# Designing a nanobody against a Pseudomonas DUF6957 domain-containing protein

Target sequence: MNLSQLTDFFDRQYTPLDGCSLSAREAEIAVREKLPSRPFCLVKHWTILDLQVSADELEALRSRGLEPVMVYASSVVLDSRGRYQPGDWVRSSFHTSHGPPGFFITKNTVYLLLGMGKRQVITMADLNALTGQ

Starting nanobody, numbered sequentially along the chain: QVQLQESGGGLVQPGGSLRLSCAASGYTSNTLADNWVRQAPGEGREWVSGIVPFFGTPYYADSVKGRFTIARDNVKNTLYLLMDSLKSDDTAVYYCARLEPDPVTLRAVVYWGQGTQVTVSS

Predicted structure:
Amino acid sequence: MNLSQLTDFFDRQYTPLDGCSLSAREAEIAVREKLPSRPFCLVKHWTILDLQVSADELEALRSRGLEPVMVYASSVVLDSRGRYQPGDWVRSSFHTSHGPPGFFITKNTVYLLLGMGKRQVITMADLNALTGQ
Amino acid sequence: QVQLQESGGGLVQPGGSLRLSCAASGYTSNTLADNWVRQAPGEGREWVSGIVPFFGTPYYADSVKGRFTIARDNVKNTLYLLMDSLKSDDTAVYYCARLEPDPVTLRAVVYWGQGTQVTVSS
């Protein structure tokens, strides 16, 4: 994607969302209490991406217990597995289930979405262009 | 607001190499994308390379694929362009361009550096 295409992508309409209002320390305690033994990642500056898919693709995902929803964040605060340093970018796999407000649960990781963020619709063409070929 | 300053340009022979740097200073919020754009004399701006931290994949114009490498040092808040196998057609002013949300409107805004001259000549 070139600069013009990236500008257009990030300028699309989005919905502001409240995430978890807890401090990072309080959020860490909360996830360890509510979902013990689950790997987790506390993040700031996050965006929930709703991926537009066909009815067939949606059915295929749901048959695997998945929703066509991802999150990305530009600032990792703490990763329980140590795979990311504070300030790193992170992108999730597909969402599997709902949790308490500010929790974004995937198969392998619970993301705690700290503070304010946004929600945005993305096409498969957008995703393919953003990930290269 | 963020301020961008390029460096590392100069005169180089065909087939040579250069490393451009773009240092960011001042307030920065949430980097959406970092890019290199060049402008040859009498021509419009040509996008060269970009990186989106969200996906981690670099992008290249076809004219520079395999010769140029974009990299980002998040600790130093510095963007690099490693240019190998330089050709006379690469002669241009090279600008870094950063996409960030405006702190008030949240609209995506492009911030530009001042540019650094690259000249490839025998």

All structures here are computed, and every effect on binding is a prediction rather than a measurement.

## Mutant 1

Problem: With the starting nanobody as the reference, what does S29E in CDR1 do?

Solution: The modelled interface is about as good as before, so S29E is not kept. Serine has no steady target contact, while glutamate forms a salt bridge with target K44 and hydrogen bonds to H45 and, through backbone, S74. The cost of stripping water from the charge may offset these gains.

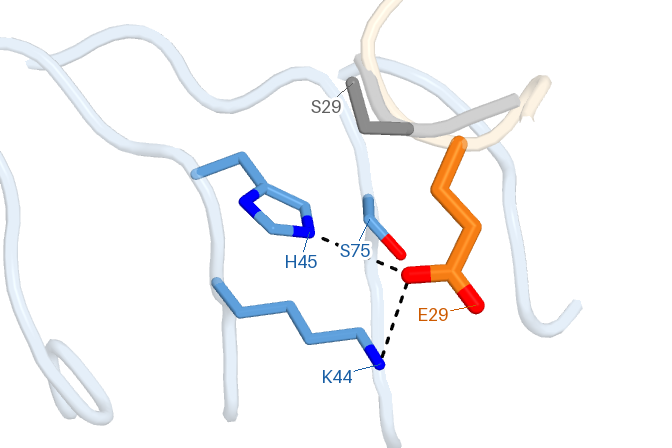
S29E near target K44, H45 and S75, with the old binder laid onto the new pose, the old side chain gray, the new one orange and target residues blue. Throughout, dashed lines are the polar contacts of just the one model drawn; the text goes by what most predictions agree on, which may be fewer bonds.

## Mutant 2

Problem: How does the nanobody fare with L106I and R107Y in CDR3?

Solution: It is less likely to bind, by the model. In the reference, L106 rests against target Y14 and R107 forms a salt bridge with target D11. Tyrosine cannot supply that charge, but the mutant's pose is uncertain and neither mutation can be blamed alone.

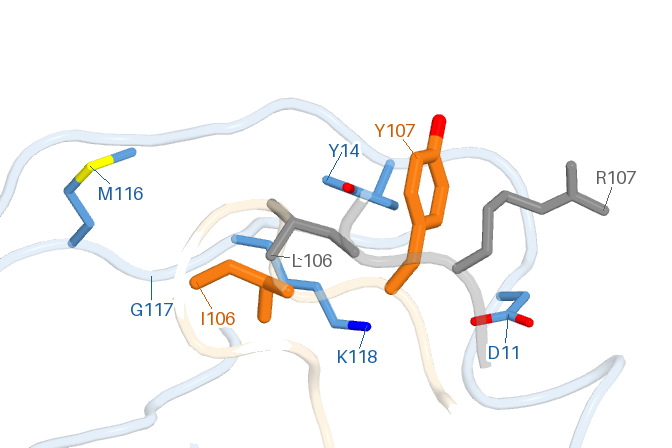
L106I and R107Y near target D11, Y14 and M116.

## Mutant 3

Problem: What follows from F55T and Y59E in CDR2?

Solution: The modelled interface deteriorates. The reference's F55 lies against target R91, L130 and T131, while its Y59 contacts target A129 and L130 and hydrogen bonds to their backbone. Losing both rings may leave this patch poorly covered, though no reliable pose shows it.

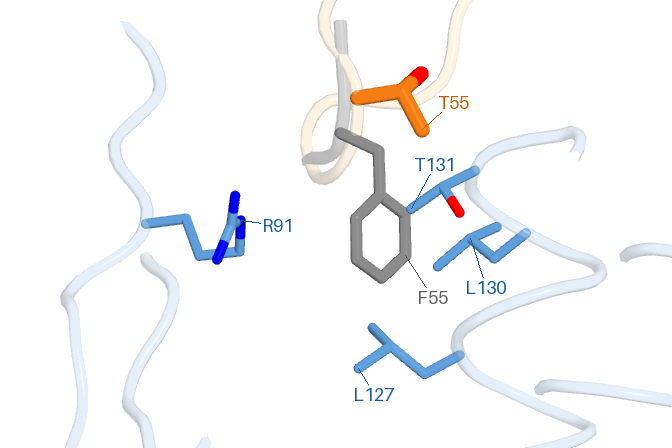
F55T near target R91, L127, L130 and T131.

## Mutant 4

Problem: What does F55N do on its own?

Solution: F55N is about level by the score, and the reference stays. Asparagine hydrogen bonds to target R91 and still touches T131. Binder F54 meanwhile leaves target W89 for L127, L130 and T131, perhaps standing in for the missing ring.

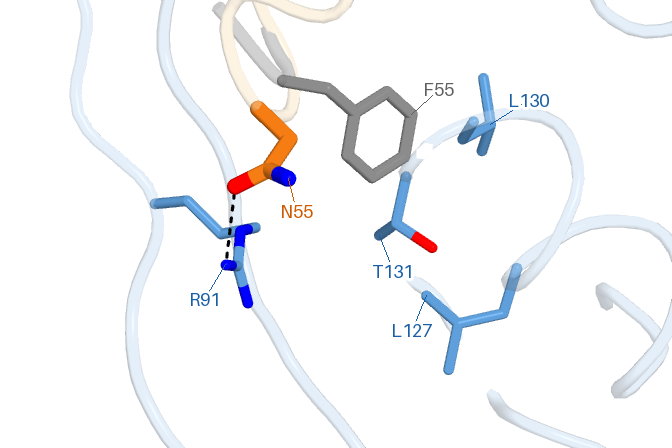
F55N beside target R91, L130 and T131.

## Mutant 5

Problem: How does F54I in CDR2 compare with the reference?

Solution: By the model, it is about as likely to bind and is not adopted. Isoleucine keeps the contacts with target Y72 and W89 but loses R91, suggesting that a smaller hydrophobic side chain suffices here.

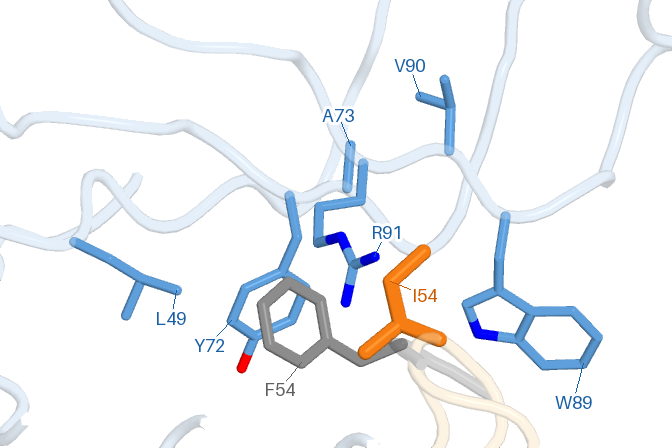
F54I among target Y72, W89 and R91.

## Mutant 6

Problem: What is the effect of L99I in CDR3?

Solution: This mutant is inferior by the score. Leucine fits against L6, T7 and F10 on a target helix, whereas the mutant cannot be placed with confidence. Isoleucine is equally large but branches nearer the backbone, so shape probably matters.

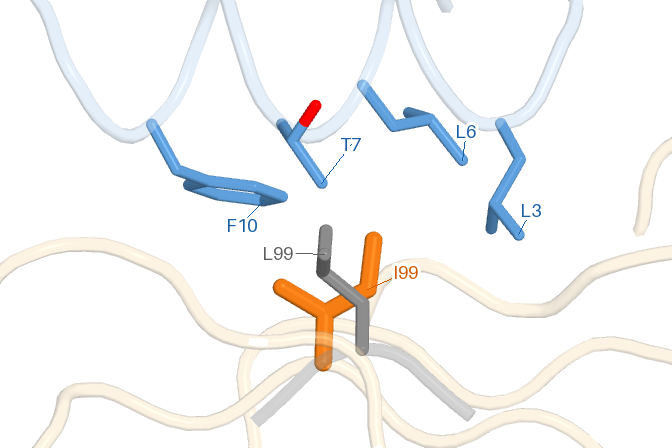
L99I facing target L3, L6, T7 and F10.

## Mutant 7

Problem: What happens when N30G removes a CDR1 side chain?

Solution: The modelled interface improves, and N30G enters the reference. Asparagine contacts target H45 and hydrogen bonds to S74, which glycine only grazes. However, binder S29 now meets H45, and backbone hydrogen bonds link binder S29 to target S74 and binder T31 to target Y72. Glycine may let the loop settle closer, outweighing packing lost at target L3, L6 and W89.

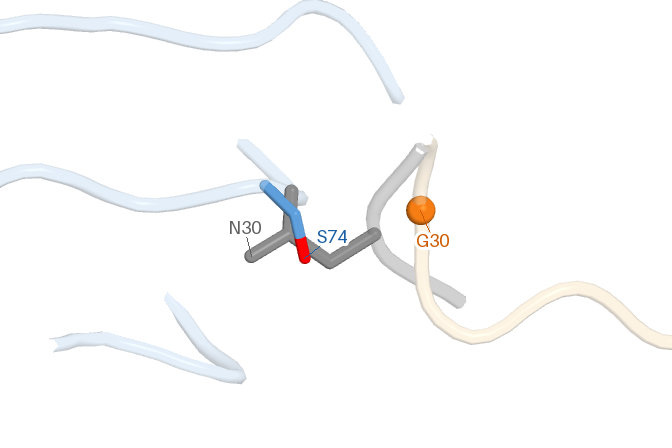
N30G beside target S74, with the old binder laid onto the new pose.

## Mutant 8

Problem: How do Y27F in CDR1 and R107K in CDR3 affect the N30G reference?

Solution: Together they make binding less likely, by the model. Position 27 loses a faint contact with target H45. Lysine still touches target D11 but lacks arginine's salt bridge, so keeping a charge need not keep an interaction. Either mutation could be responsible.

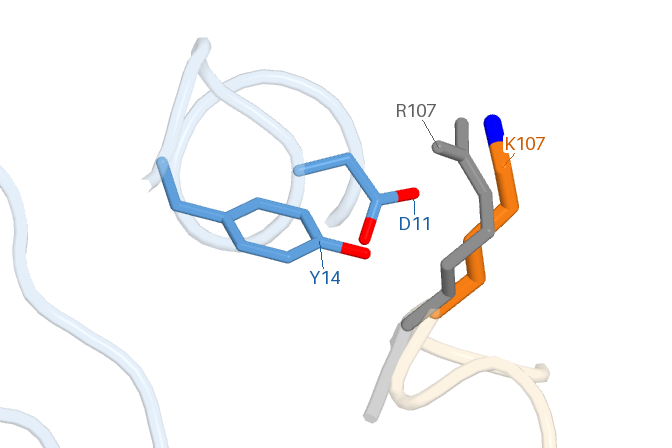
R107K near target D11 and Y14.

## Mutant 9

Problem: What comes of pairing F55L in CDR2 with P103G in CDR3?

Solution: The pair is far inferior by the score. In the reference, F55 covers target F9, L127 and L130, and P103 just brushes target H45. Leucine may fill the patch less well, and glycine may loosen CDR3, but the mutant has no dependable pose and the effects are not separated.

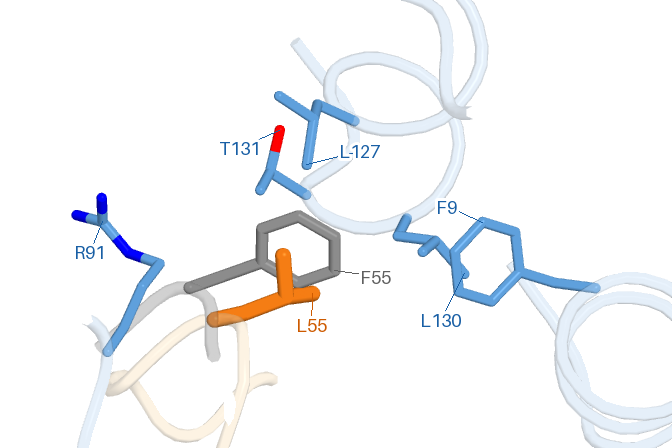
F55L near target F9, L127 and L130.

## Mutant 10

Problem: What do V52I in CDR2 and L106G in CDR3 do together?

Solution: The modelled interface deteriorates sharply. The reference's V52 lightly touches target L6 and F10, while its L106 lies on target G117 and makes a backbone hydrogen bond to K118. Crowding at 52 or lost packing at 106 could contribute, though the mutant's placement is unresolved.

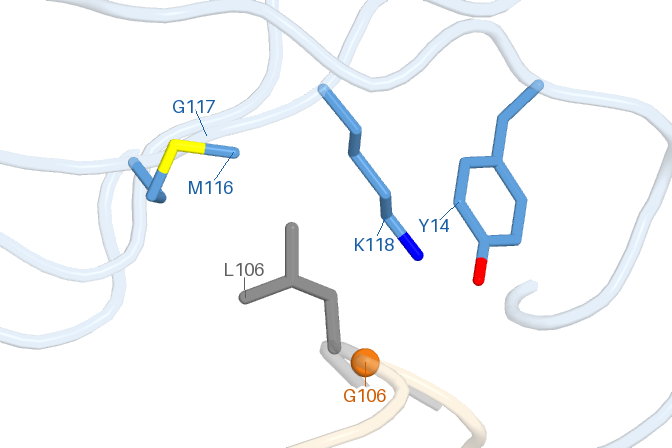
L106G beside target Y14, G117 and K118.

## Mutant 11

Problem: How does S29E behave with G30 beside it?

Solution: Predicted binding is essentially unchanged, and serine stays. Glutamate keeps the contact with target H45 and adds hydrogen bonding to it, including through backbone, but gives up serine's backbone bond to target S74. The trade appears even.

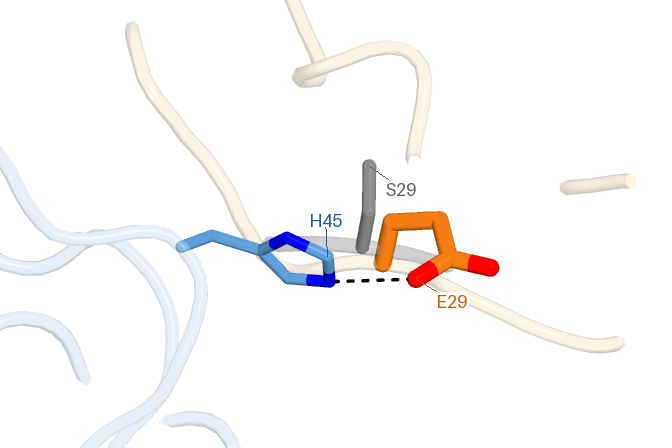
S29E beside target H45.

## Mutant 12

Problem: What does adding a hydroxyl through A33S in CDR1 do?

Solution: By the score, A33S is inferior. Both residues only skim target L6, so the direct contact does not explain the result. Elsewhere, binder L32 loses target Y72 and binder F54 loses target I122 and its backbone bond to R91, while contacts form at target L3, L130 and T131.

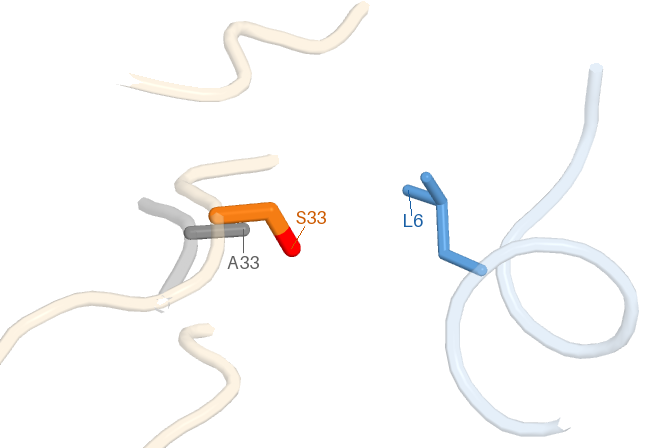
A33S near target L6.

## Mutant 13

Problem: How does S29D compare with the reference?

Solution: The mutant is less likely to bind, by the model. Aspartate retains the backbone bond to target S74 but loses serine's packing against H45. It may be too short to make the H45 hydrogen bonds that offset the cost of glutamate's charge.

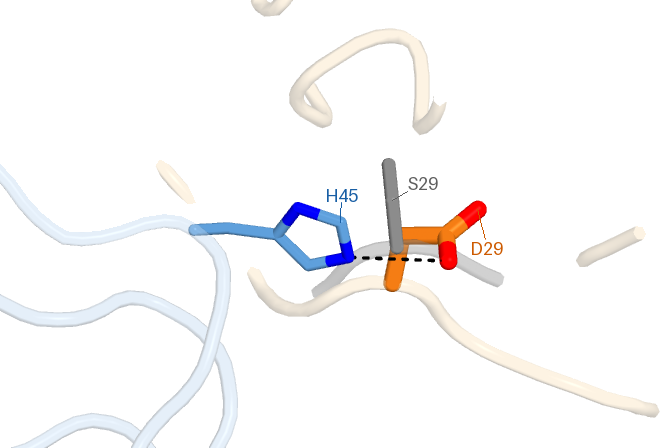
S29D beside target H45.

## Mutant 14

Problem: What happens when G30Y puts a ring into CDR1?

Solution: The modelled interface deteriorates. Tyrosine presses against target H45 and S74, but the contacts that binder S29 and T31 gain with glycine disappear. As with asparagine, a side chain here seems to hold the neighbouring backbone away from the target.

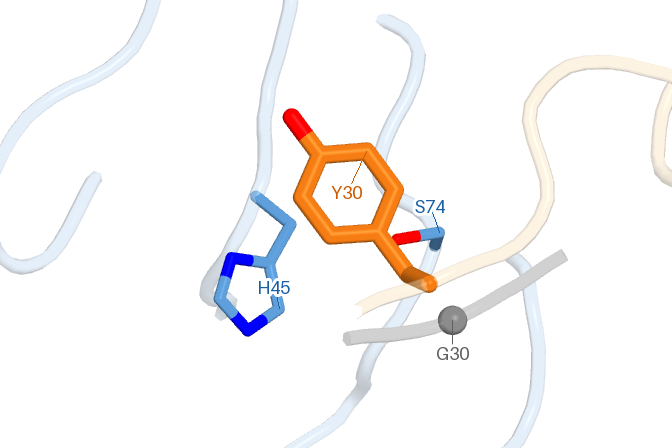
G30Y near target H45 and S74.

## Mutant 15

Problem: What is the effect of F54V in CDR2?

Solution: F54V is superior by the score and joins N30G in the reference. Valine gives up target L49 and I122, gains W89, and keeps Y72 and R91, including the backbone bond. Binder W47 and V52 regain target L3 and L6, although binder T31 and L32 lose their interactions with Y72. A compact side chain may seat the whole nanobody better; the neutral F54I differs in both size and background.

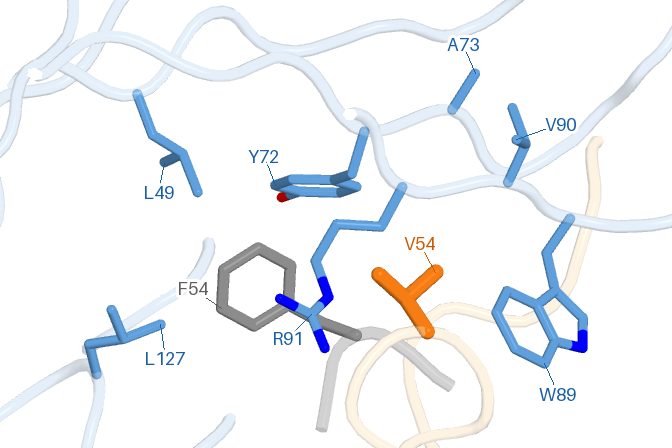
F54V among target L49, Y72, W89 and R91.

## Mutant 16

Problem: How does this reference respond to S29E in CDR1 with P53L in CDR2?

Solution: The modelled interface improves, and both mutations are carried forward. Binder E29 again trades the bond to target S74 for hydrogen bonds to H45. Leucine keeps proline's contact with target W89 and adds a backbone hydrogen bond, plausibly through the amide hydrogen that proline lacks. The earlier neutrality of S29E points toward P53L, but neither is tested alone in this background.

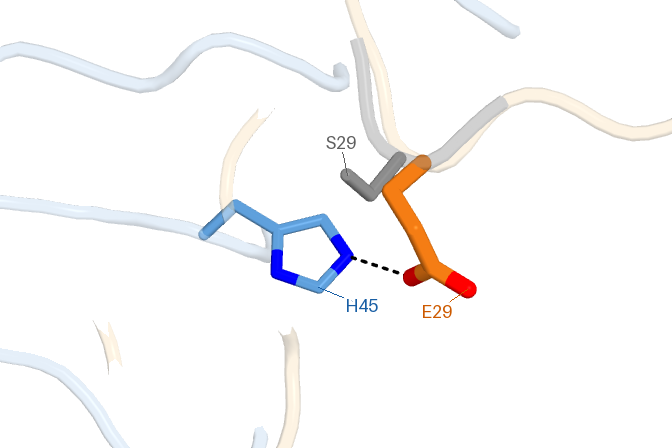
S29E next to target H45.

## Mutant 17

Problem: What does F55E do, near the target's positively charged R91?

Solution: It makes the nanobody far less likely to bind, by the model. Glutamate forms a salt bridge with target R91 and keeps T131, but abandons the ring's contacts with F9, Y72, L127 and L130. A charge pair apparently cannot repay the loss of so much hydrophobic packing.

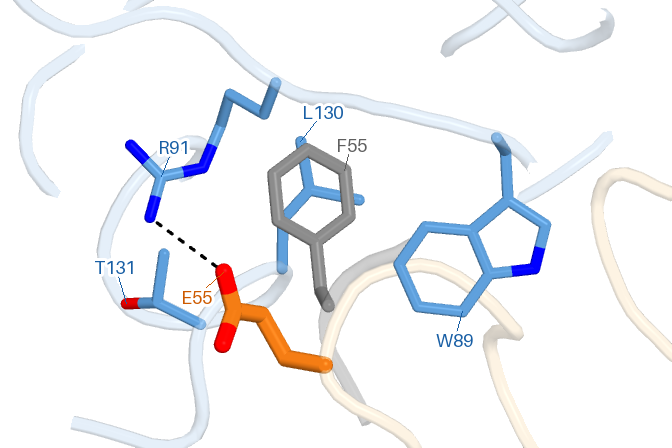
F55E near target R91, L130 and T131, with the old binder laid onto the new pose.

## Mutant 18

Problem: What results from L53V in CDR2 with L106I in CDR3?

Solution: The mutant is inferior by the score, so both leucines stay. Valine touches target W89 without the backbone bond. Isoleucine preserves leucine's contacts with target Y14, P16, M116 and K118, but binder T105 loses its backbone bond to Y14. Branching near the backbone may disturb either loop.

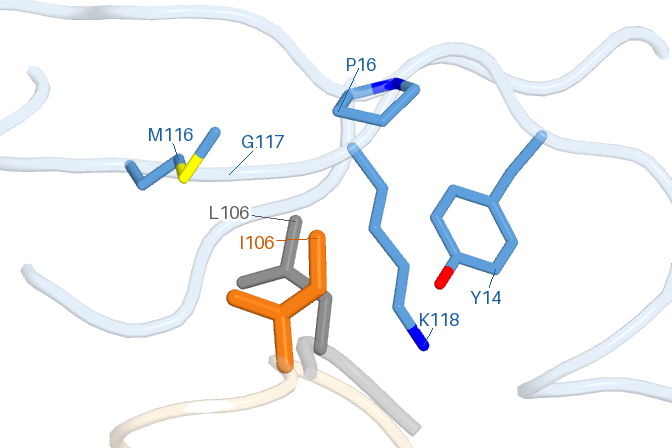
L106I against target Y14, P16, M116 and K118.

## The best design and what the target wants

The best design carries S29E, N30G, P53L and F54V. It is far superior to the start by the score, and its interface is predicted with confidence.

Final sequence: QVQLQESGGGLVQPGGSLRLSCAASGYTEGTLADNWVRQAPGEGREWVSGIVLVFGTPYYADSVKGRFTIARDNVKNTLYLLMDSLKSDDTAVYYCARLEPDPVTLRAVVYWGQGTQVTVSS

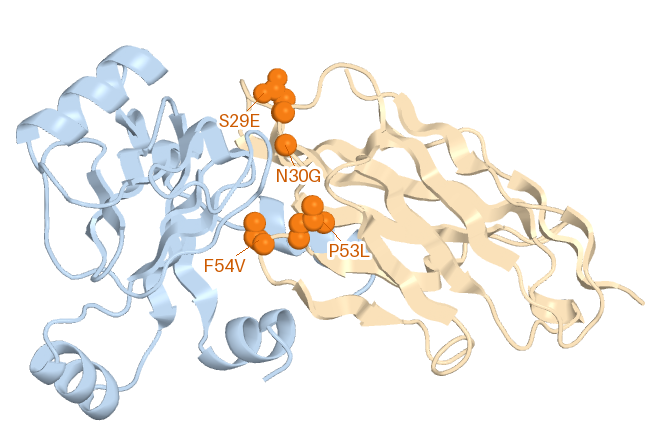
The final complex, with the target pale blue, the binder pale orange and side chains that differ from the start as orange spheres.

In CDR1, the predictions favor glycine at 30, with serine or glutamate at 29 facing target H45. In CDR2, they favor leucine at 53, as tested alongside E29, and compact valine at 54, which make backbone bonds to target W89 and R91. Binder F55 covers the hydrophobic patch around target F9, L127 and L130, although neutral asparagine is tolerated while F54 can stand in. Binder T57 and Y59 hydrogen bond to backbone at the target's C-terminal end.

In CDR3, the predictions favor leucine at 99 against target L3, L6 and F10, a helix that framework W47 and W112 also contact. They support keeping L106 near target Y14 and R107 near target D11, though only through paired mutations. They disfavor aspartate at 29, bulk at 30, serine at 33, glutamate at 55 and isoleucine at 99. Overall, they reward close backbone fit and well-shaped hydrophobic packing more than added salt bridges.